Engineer: What is the target?

Analyst: The sulfur reduction protein DsrE from Pseudomonadota, possibly just one domain of it. The site combines helices, strands and loops, with hydrophobic patches bordered by charged residues.

Engineer: The target sequence is: MRLCLLINPTDHWQHAVKYAHQLAMATEDKHQLIGVFFYGTAANIITDSQEQSKWQSLAKTPLYICRTMMDDFKLSDESLEQAFTVIGMAPWIGLMEQADRIVEII

The starting nanobody, numbered sequentially, is: QVQLVETGGGLVQAGGSLRLSCAASGNIFSIRIMGWYRQAPGKQRELVAAIFSNGRTDYADSVQGRFTISRDNAKNAVYLQMNSLTPEDTAVYFCNALILTSRSTGELELYWGQGTQVTVSS

This is the structural model for those sequences.
């Protein structure tokens, strides 16, 4: 099953991101995780090198930060690890069209 | 089941304006993202504009400053005001939406409209 995760925190972004990481690790061998989208305040992962390092263990999983949220929060990608890619809506929509399931993590 | 319906397309002379509308109906808990895409003959579908649930917007460079996306959350509708149209804007315009249909599942679904033709004559 091809799965996308959309991380859209309703509280402290670190809680949703940490939970999503646990879920991604648990599903990586059972499903094809075709993308993880850091949306809303989850885009703040760009500022947290420790959290970014944890996500690097997902060797086959593309990690995407929403460009619109990055720009809106005035975040810089200068320290962003290479495992992460900043993307806009068009590539994200294309990815979601390929997914069998899209799960939101709040 | 969700359905998206576009209206407002048509024929217009260069320099003119059109307003597209798209309404979503059906089993909708929340609409996360709505957008407009276009496809000209022989070309790939491309983003025109997107609007997030919090009102933030994203535009293609080719339409920045000429087109304005807006949404009416009460009506589950999105609009595209298109000004200063040129023949290069001729395409079928599609509405889409990323929709949460049930709070309990946490599952999002991507819906597309049928499209509406916009033709800009020189």
């Amino acid at each position: 099953m091809r799965l996308c995760l959309l991380i859209n925190p309703t509280d402290h972004w670190q809680h949703a991101v940490k939970y999503a990481h646990q879920l991604a690790m648990a599903t990586e061998d059972k499903h094809q995780l075709i993308g993880v989208f850091f949306y809303g305040t989850a885009a703040n992962i760009i500022t947290d090198s420790q959290e970014q390092s944890k996500w690097q263990s997902l060797a086959k999983t593309p990690l995407y930060i929403c460009r619109t949220m990055m720009d809106d929060f005035k975040l810089s990608d200068e320290s962003l690890e290479q495992a992460f890619t900043v993307i806009g809506m068009a590539p994200w929509i294309g990815l979601m069209e390929q997914a069998d399931r899209i799960v939101e993590i709040i | 089941q969700v359905q998206l319906v576009e209206t407002g397309g048509g024929l217009v002379q260069a320099g003119g304006s059109l307003r597209l509308s798209c309404a979503a109906s059906g089993n909708i808990f929340s609409i996360r993202i709505m957008g407009w895409y276009r496809q000209a003959p022989g070309k790939q579908r491309e983003l025109v504009a997107a609007i997030f649930s919090n009102g933030r917007t994203d535009y293609a460079d080719s339409v920045q400053g000429r087109f304005t996306i807006s949404r009416d959350n009460a009506k589950n509708a999105v609009y595209l005001q298109m000004n200063s149209l040129t023949p290069e804007d001729t395409a079928v315009y599609f509405c889409n939406a990323l929709i949460l249909t049930s709070r309990s599942t946490g599952e999002l679904e991507l819906y597309w409209g049928q499209g509406t033709q916009v033709t800009v004559s020189s």

What kind of evidence do we have?

Analyst: Every structure and binding outcome here is a computer prediction, not a measurement. Each mutant is compared with the reference, the best design so far.

Engineer: Is R32K, in the binder's CDR1, predicted to improve on the start?

Analyst: No, it's a step backward. Lysine keeps the salt bridge to target E104 and also rests against it, so the contacts don't explain the drop.

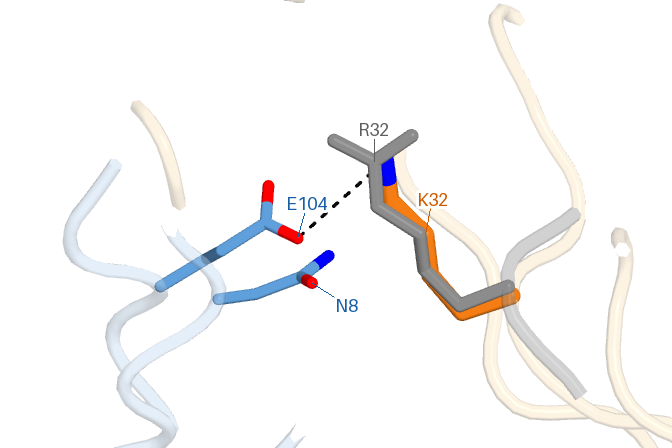
R32K near target N8 and E104, with the old side chain gray, the new one orange and target residues blue. Only one of the repeated predictions is pictured each time, with dashes for its possible hydrogen bonds; the text goes by what most predictions agree on, which may be fewer bonds.

Engineer: Should A50E+F52L+D58F, in CDR2, be avoided?

Analyst: Yes, predicted binding drops sharply. Binder F52 nestles among target Y39, C66, T68, M69 and M89, whereas leucine reaches only Y39. F58 trades a salt bridge with target R67 for contact with T68, and E50 presses a charge against hydrophobic target M89. Any of these could contribute.

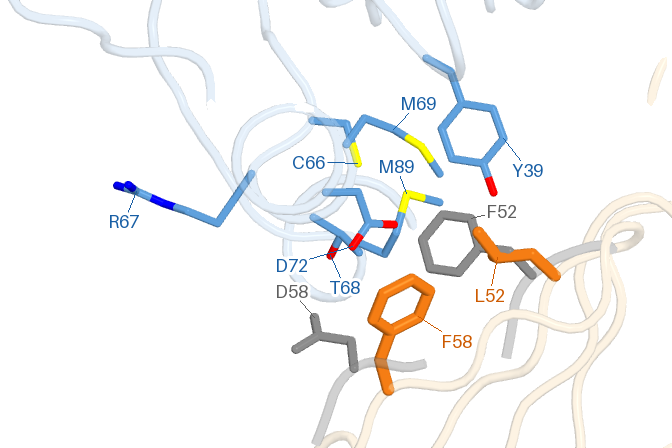
F52L and D58F with target Y39, C66, R67, T68, M69 and M89.

Engineer: How would you classify N96F, in CDR3?

Analyst: Neutral for predicted affinity. Phenylalanine lies against target I93, which asparagine only grazes, but that isn't enough to change the reference.

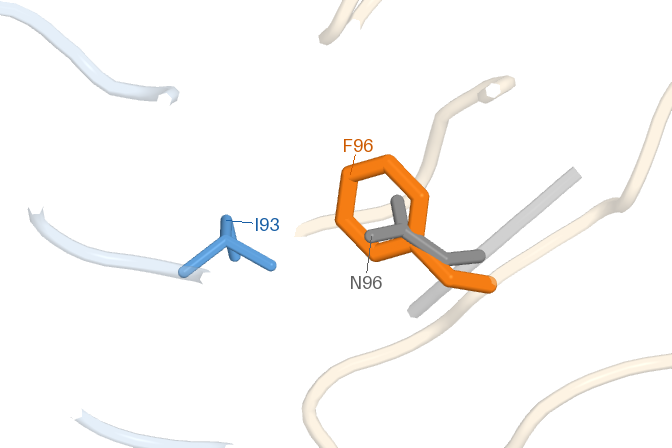
N96F beside target I93.

Engineer: Is R56A, in CDR2, expected to beat the reference?

Analyst: Yes, it's an improvement and becomes the reference. Alanine gives up the salt bridge to target D72 and contact with M69, but still touches D72. Binder N54 now hydrogen-bonds to D72, while binder R32 and I33 engage target Y39. Removing the long arginine may let the loops settle closer.

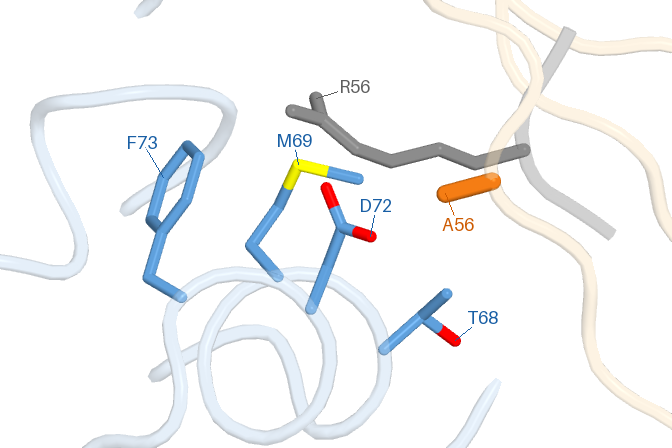
R56A with target T68, M69, D72 and F73.

Engineer: Should we avoid F52Y?

Analyst: Not necessarily; it's predicted to be neutral, so F52 stays. Tyrosine keeps most of the ring's contacts and hydrogen-bonds to target T68. Losing contact with target C66, along with binder R32's backbone bond to target Y39, may offset that.

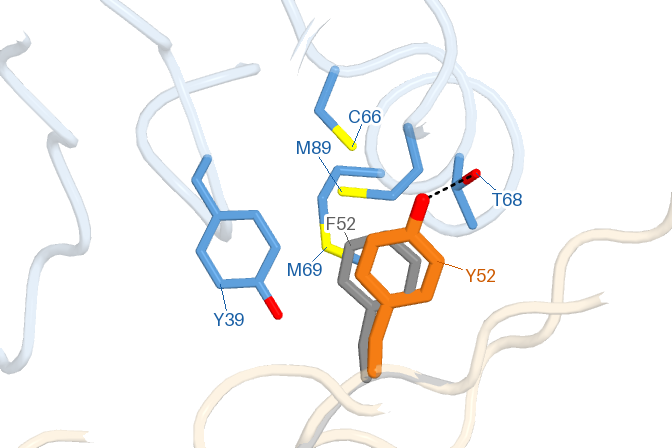
F52Y among target Y39, C66, T68, M69 and M89.

Engineer: Where does S53D+N96F+G106R fall?

Analyst: It's predicted to enhance affinity, and all three mutations carry forward. In CDR2, D53 hydrogen-bonds to target Y39, which serine scarcely reaches. F96 again meets target I93. In CDR3, R106 keeps glycine's backbone bond to target E104, adding a salt bridge there and contact with target I106. N96F is neutral alone on an earlier reference, which points toward the other two without separating them.

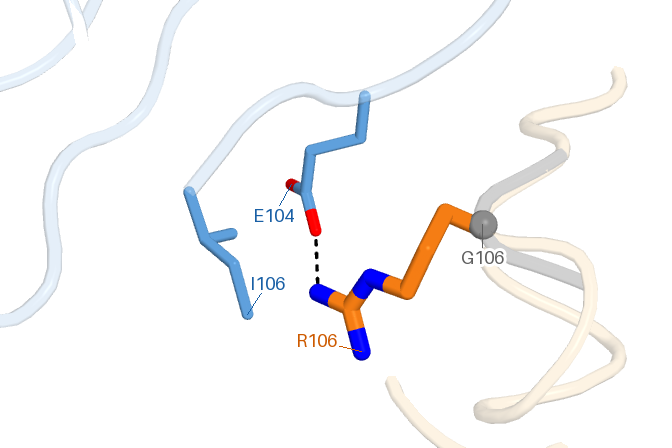
G106R beside target E104 and I106.

Engineer: Does I33Y, in CDR1, come out ahead in the predictions?

Analyst: No, it falls behind. Isoleucine touches target Y39, M89 and W92, while tyrosine keeps M89 and swaps the others for M96. Binder L98 also loses target W92, and binder L110 loses target I93. The larger ring may disturb packing in this setting.

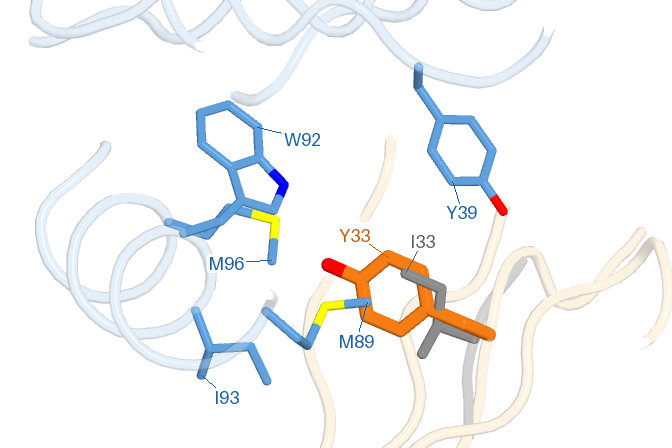
I33Y with target Y39, M89, W92, I93 and M96.

Engineer: Is L100R, in CDR3, one to avoid?

Analyst: Not necessarily; predicted binding is about level, and the reference stands. Leucine only brushes target E104, and arginine forms a salt bridge with it. But binder R106 loses its own bridge there, so the arginines appear to compete.

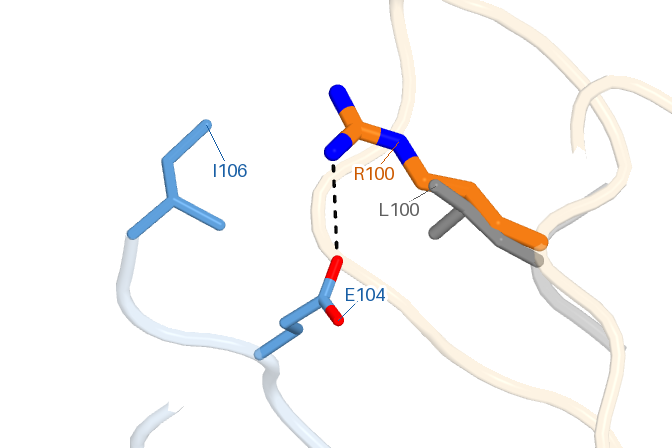
L100R near target E104 and I106.

Engineer: How does E107D, also in CDR3, classify?

Analyst: Neutral in the model, so E107 stays. Either acid pairs with target R101, suggesting that charge matters more than length here.

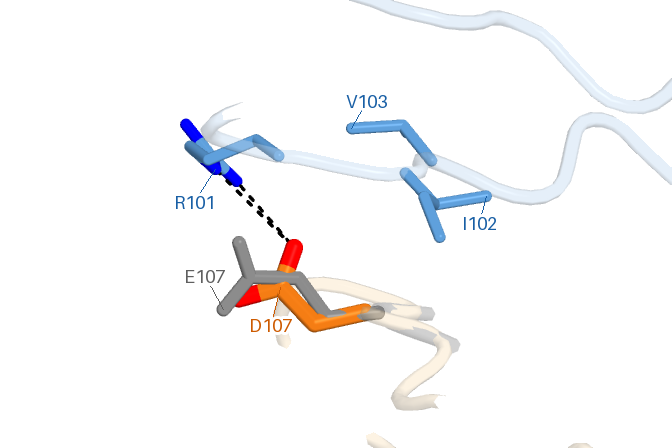
E107D with target R101, I102 and V103.

Engineer: Is D58N+R106N+L108F a predicted improvement?

Analyst: No, a large step backward. Binder position 58 has little contact either way. N106 keeps the backbone bond to target E104 but loses arginine's side-chain contacts. In CDR3, F108 keeps the backbone bond to target I102, yet misses target L6, which leucine reaches. Binder W112 also loses its hydrogen bond to target E97. The blame can't be assigned to one mutation.

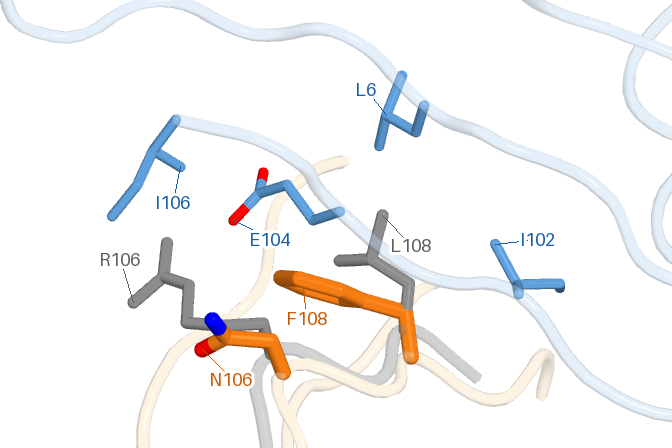
L108F and R106N with target L6, I102, E104 and I106.

Engineer: Should I33Y+T105G+L110F be avoided?

Analyst: No, it boosts predicted binding and becomes the reference. In CDR3, L110 touches target I93 and E97, whereas F110 spans M96, E97 and I102, bridging helix and strand. Binder position 105 has no lasting contact either way, and Y33 keeps only target M89. Since I33Y loses on its own, the better-filling ring at 110 or a more flexible loop with G105 plausibly compensates.

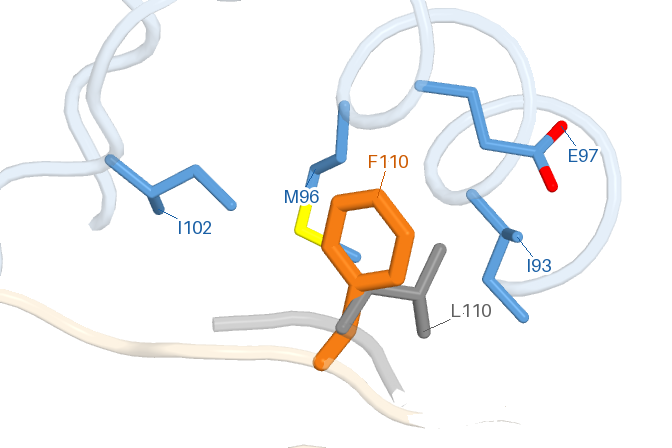
L110F with target I93, M96, E97 and I102.

Engineer: What class is N54Y+F96L+L108D?

Analyst: Strongly affinity-reducing in the prediction, with no reliable binding arrangement to inspect. In the reference, binder N54 bonds to target D72, F96 covers target I93, and L108 sits against target L6 and I102. A charge in that last, hydrophobic spot is a plausible culprit, though unproven.

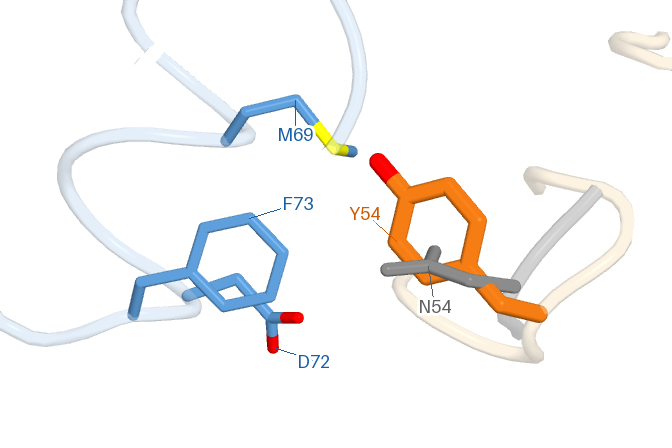
N54Y, laid onto the reference's pose, near target M69, D72 and F73.

Engineer: Is R32K+F96M+L98W expected to do better than the reference?

Analyst: No, far worse, and the model can't place it with confidence. R32K already loses on the starting design. Methionine replaces the ring against target I93, and tryptophan may crowd the spot where CDR3's L98 meets target M96.

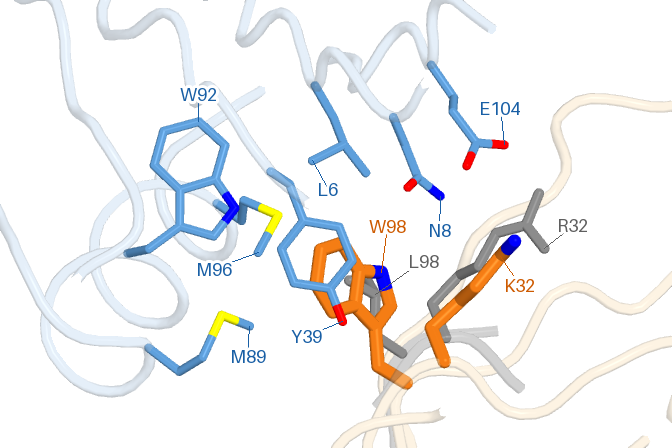
L98W and R32K with target N8, Y39, W92, M96 and E104.

Engineer: Should we steer clear of Y33M+D53Y+F96Y?

Analyst: Yes, predicted binding falls steeply. Binder position 33 moves from target M89 to I93, which Y96 still touches. D53 has little contact in this reference, while Y53 engages target N8 and Y39. Binder A56 loses target D72, and W112 loses its bond to target E97. Contacts are both gained and lost, leaving the size of the drop unexplained.

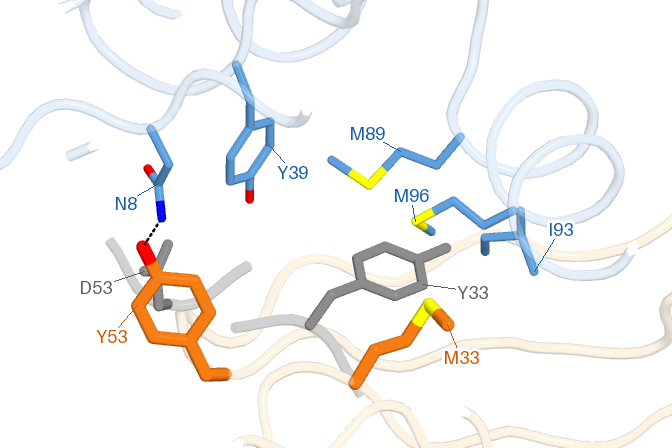
Y33M and D53Y with target N8, Y39, M89, I93 and M96.

Engineer: How do you classify F52T+N54T+A56I?

Analyst: Strongly affinity-reducing, by prediction. T52 retains only target M89, T54 loses the bond to target D72, and I56 moves from D72 to T68 and M69. The binder shifts on the target, perhaps because CDR2 has lost its aromatic anchor.

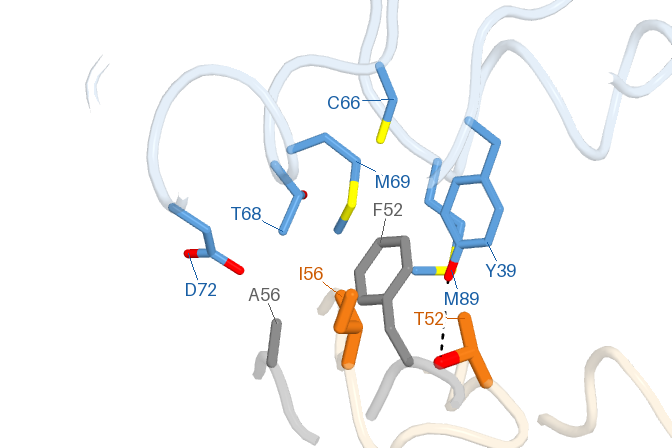
F52T and A56I with target Y39, C66, T68, M69, D72 and M89.

Engineer: Is D53G+L108S+F110Y predicted to be a gain?

Analyst: No, a major setback, with no dependable placement of the binder. Serine removes the hydrophobic bulk facing target L6 and I102, tyrosine adds a hydroxyl to the ring beside target M96, and glycine may loosen CDR2. Their separate effects are unknown.

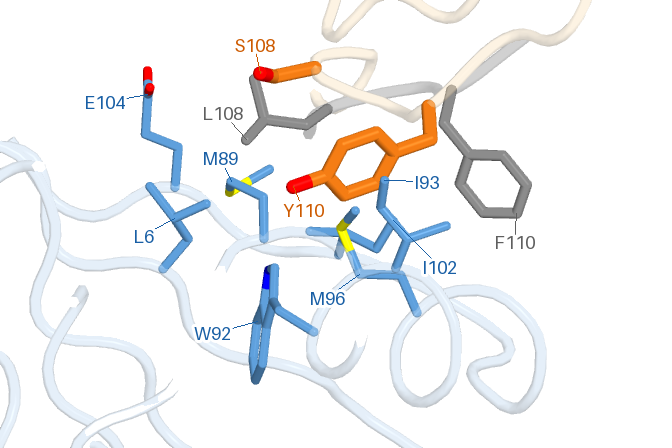
L108S and F110Y, laid onto the reference's pose, with target L6, I93, M96, I102 and E104.

Engineer: Which design is best overall?

Analyst: The one carrying I33Y+S53D+R56A+N96F+T105G+G106R+L110F, which is predicted to bind far better than the start, with a confidently modelled interface.

Its sequence is: QVQLVETGGGLVQAGGSLRLSCAASGNIFSIRYMGWYRQAPGKQRELVAAIFDNGATDYADSVQGRFTISRDNAKNAVYLQMNSLTPEDTAVYFCFALILTSRSGRELEFYWGQGTQVTVSS

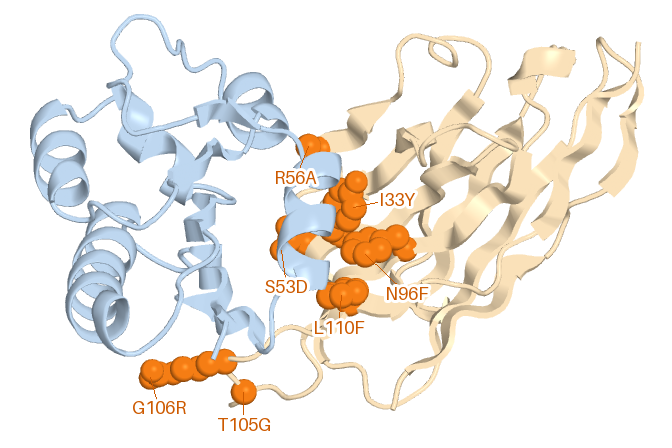
The final complex, with the target pale blue, the binder pale orange and side chains that differ from the start as orange spheres.

Engineer: What does this target want from a binder?

Analyst: The predictions favor an aromatic ring at binder position 52, among target Y39, T68, M69 and M89, with a small residue at 56 and N54 bonding to target D72. They favor hydrophobic cover for target I93, M96 and I102 from binder F96, L98, L108 and F110, with the backbone at binder 106 and 108 bonded to the target's strand.

Around that core, they favor arginine at binder 32 facing target E104, either acid at 107 facing target R101, and framework R45 and W112 meeting target E97. An extra arginine at 100 adds nothing.

They disfavor lysine at 32, and tyrosine at 33 as a lone change. Shrinking F52 or replacing L108 also looks best avoided, though that evidence comes only from combined mutations.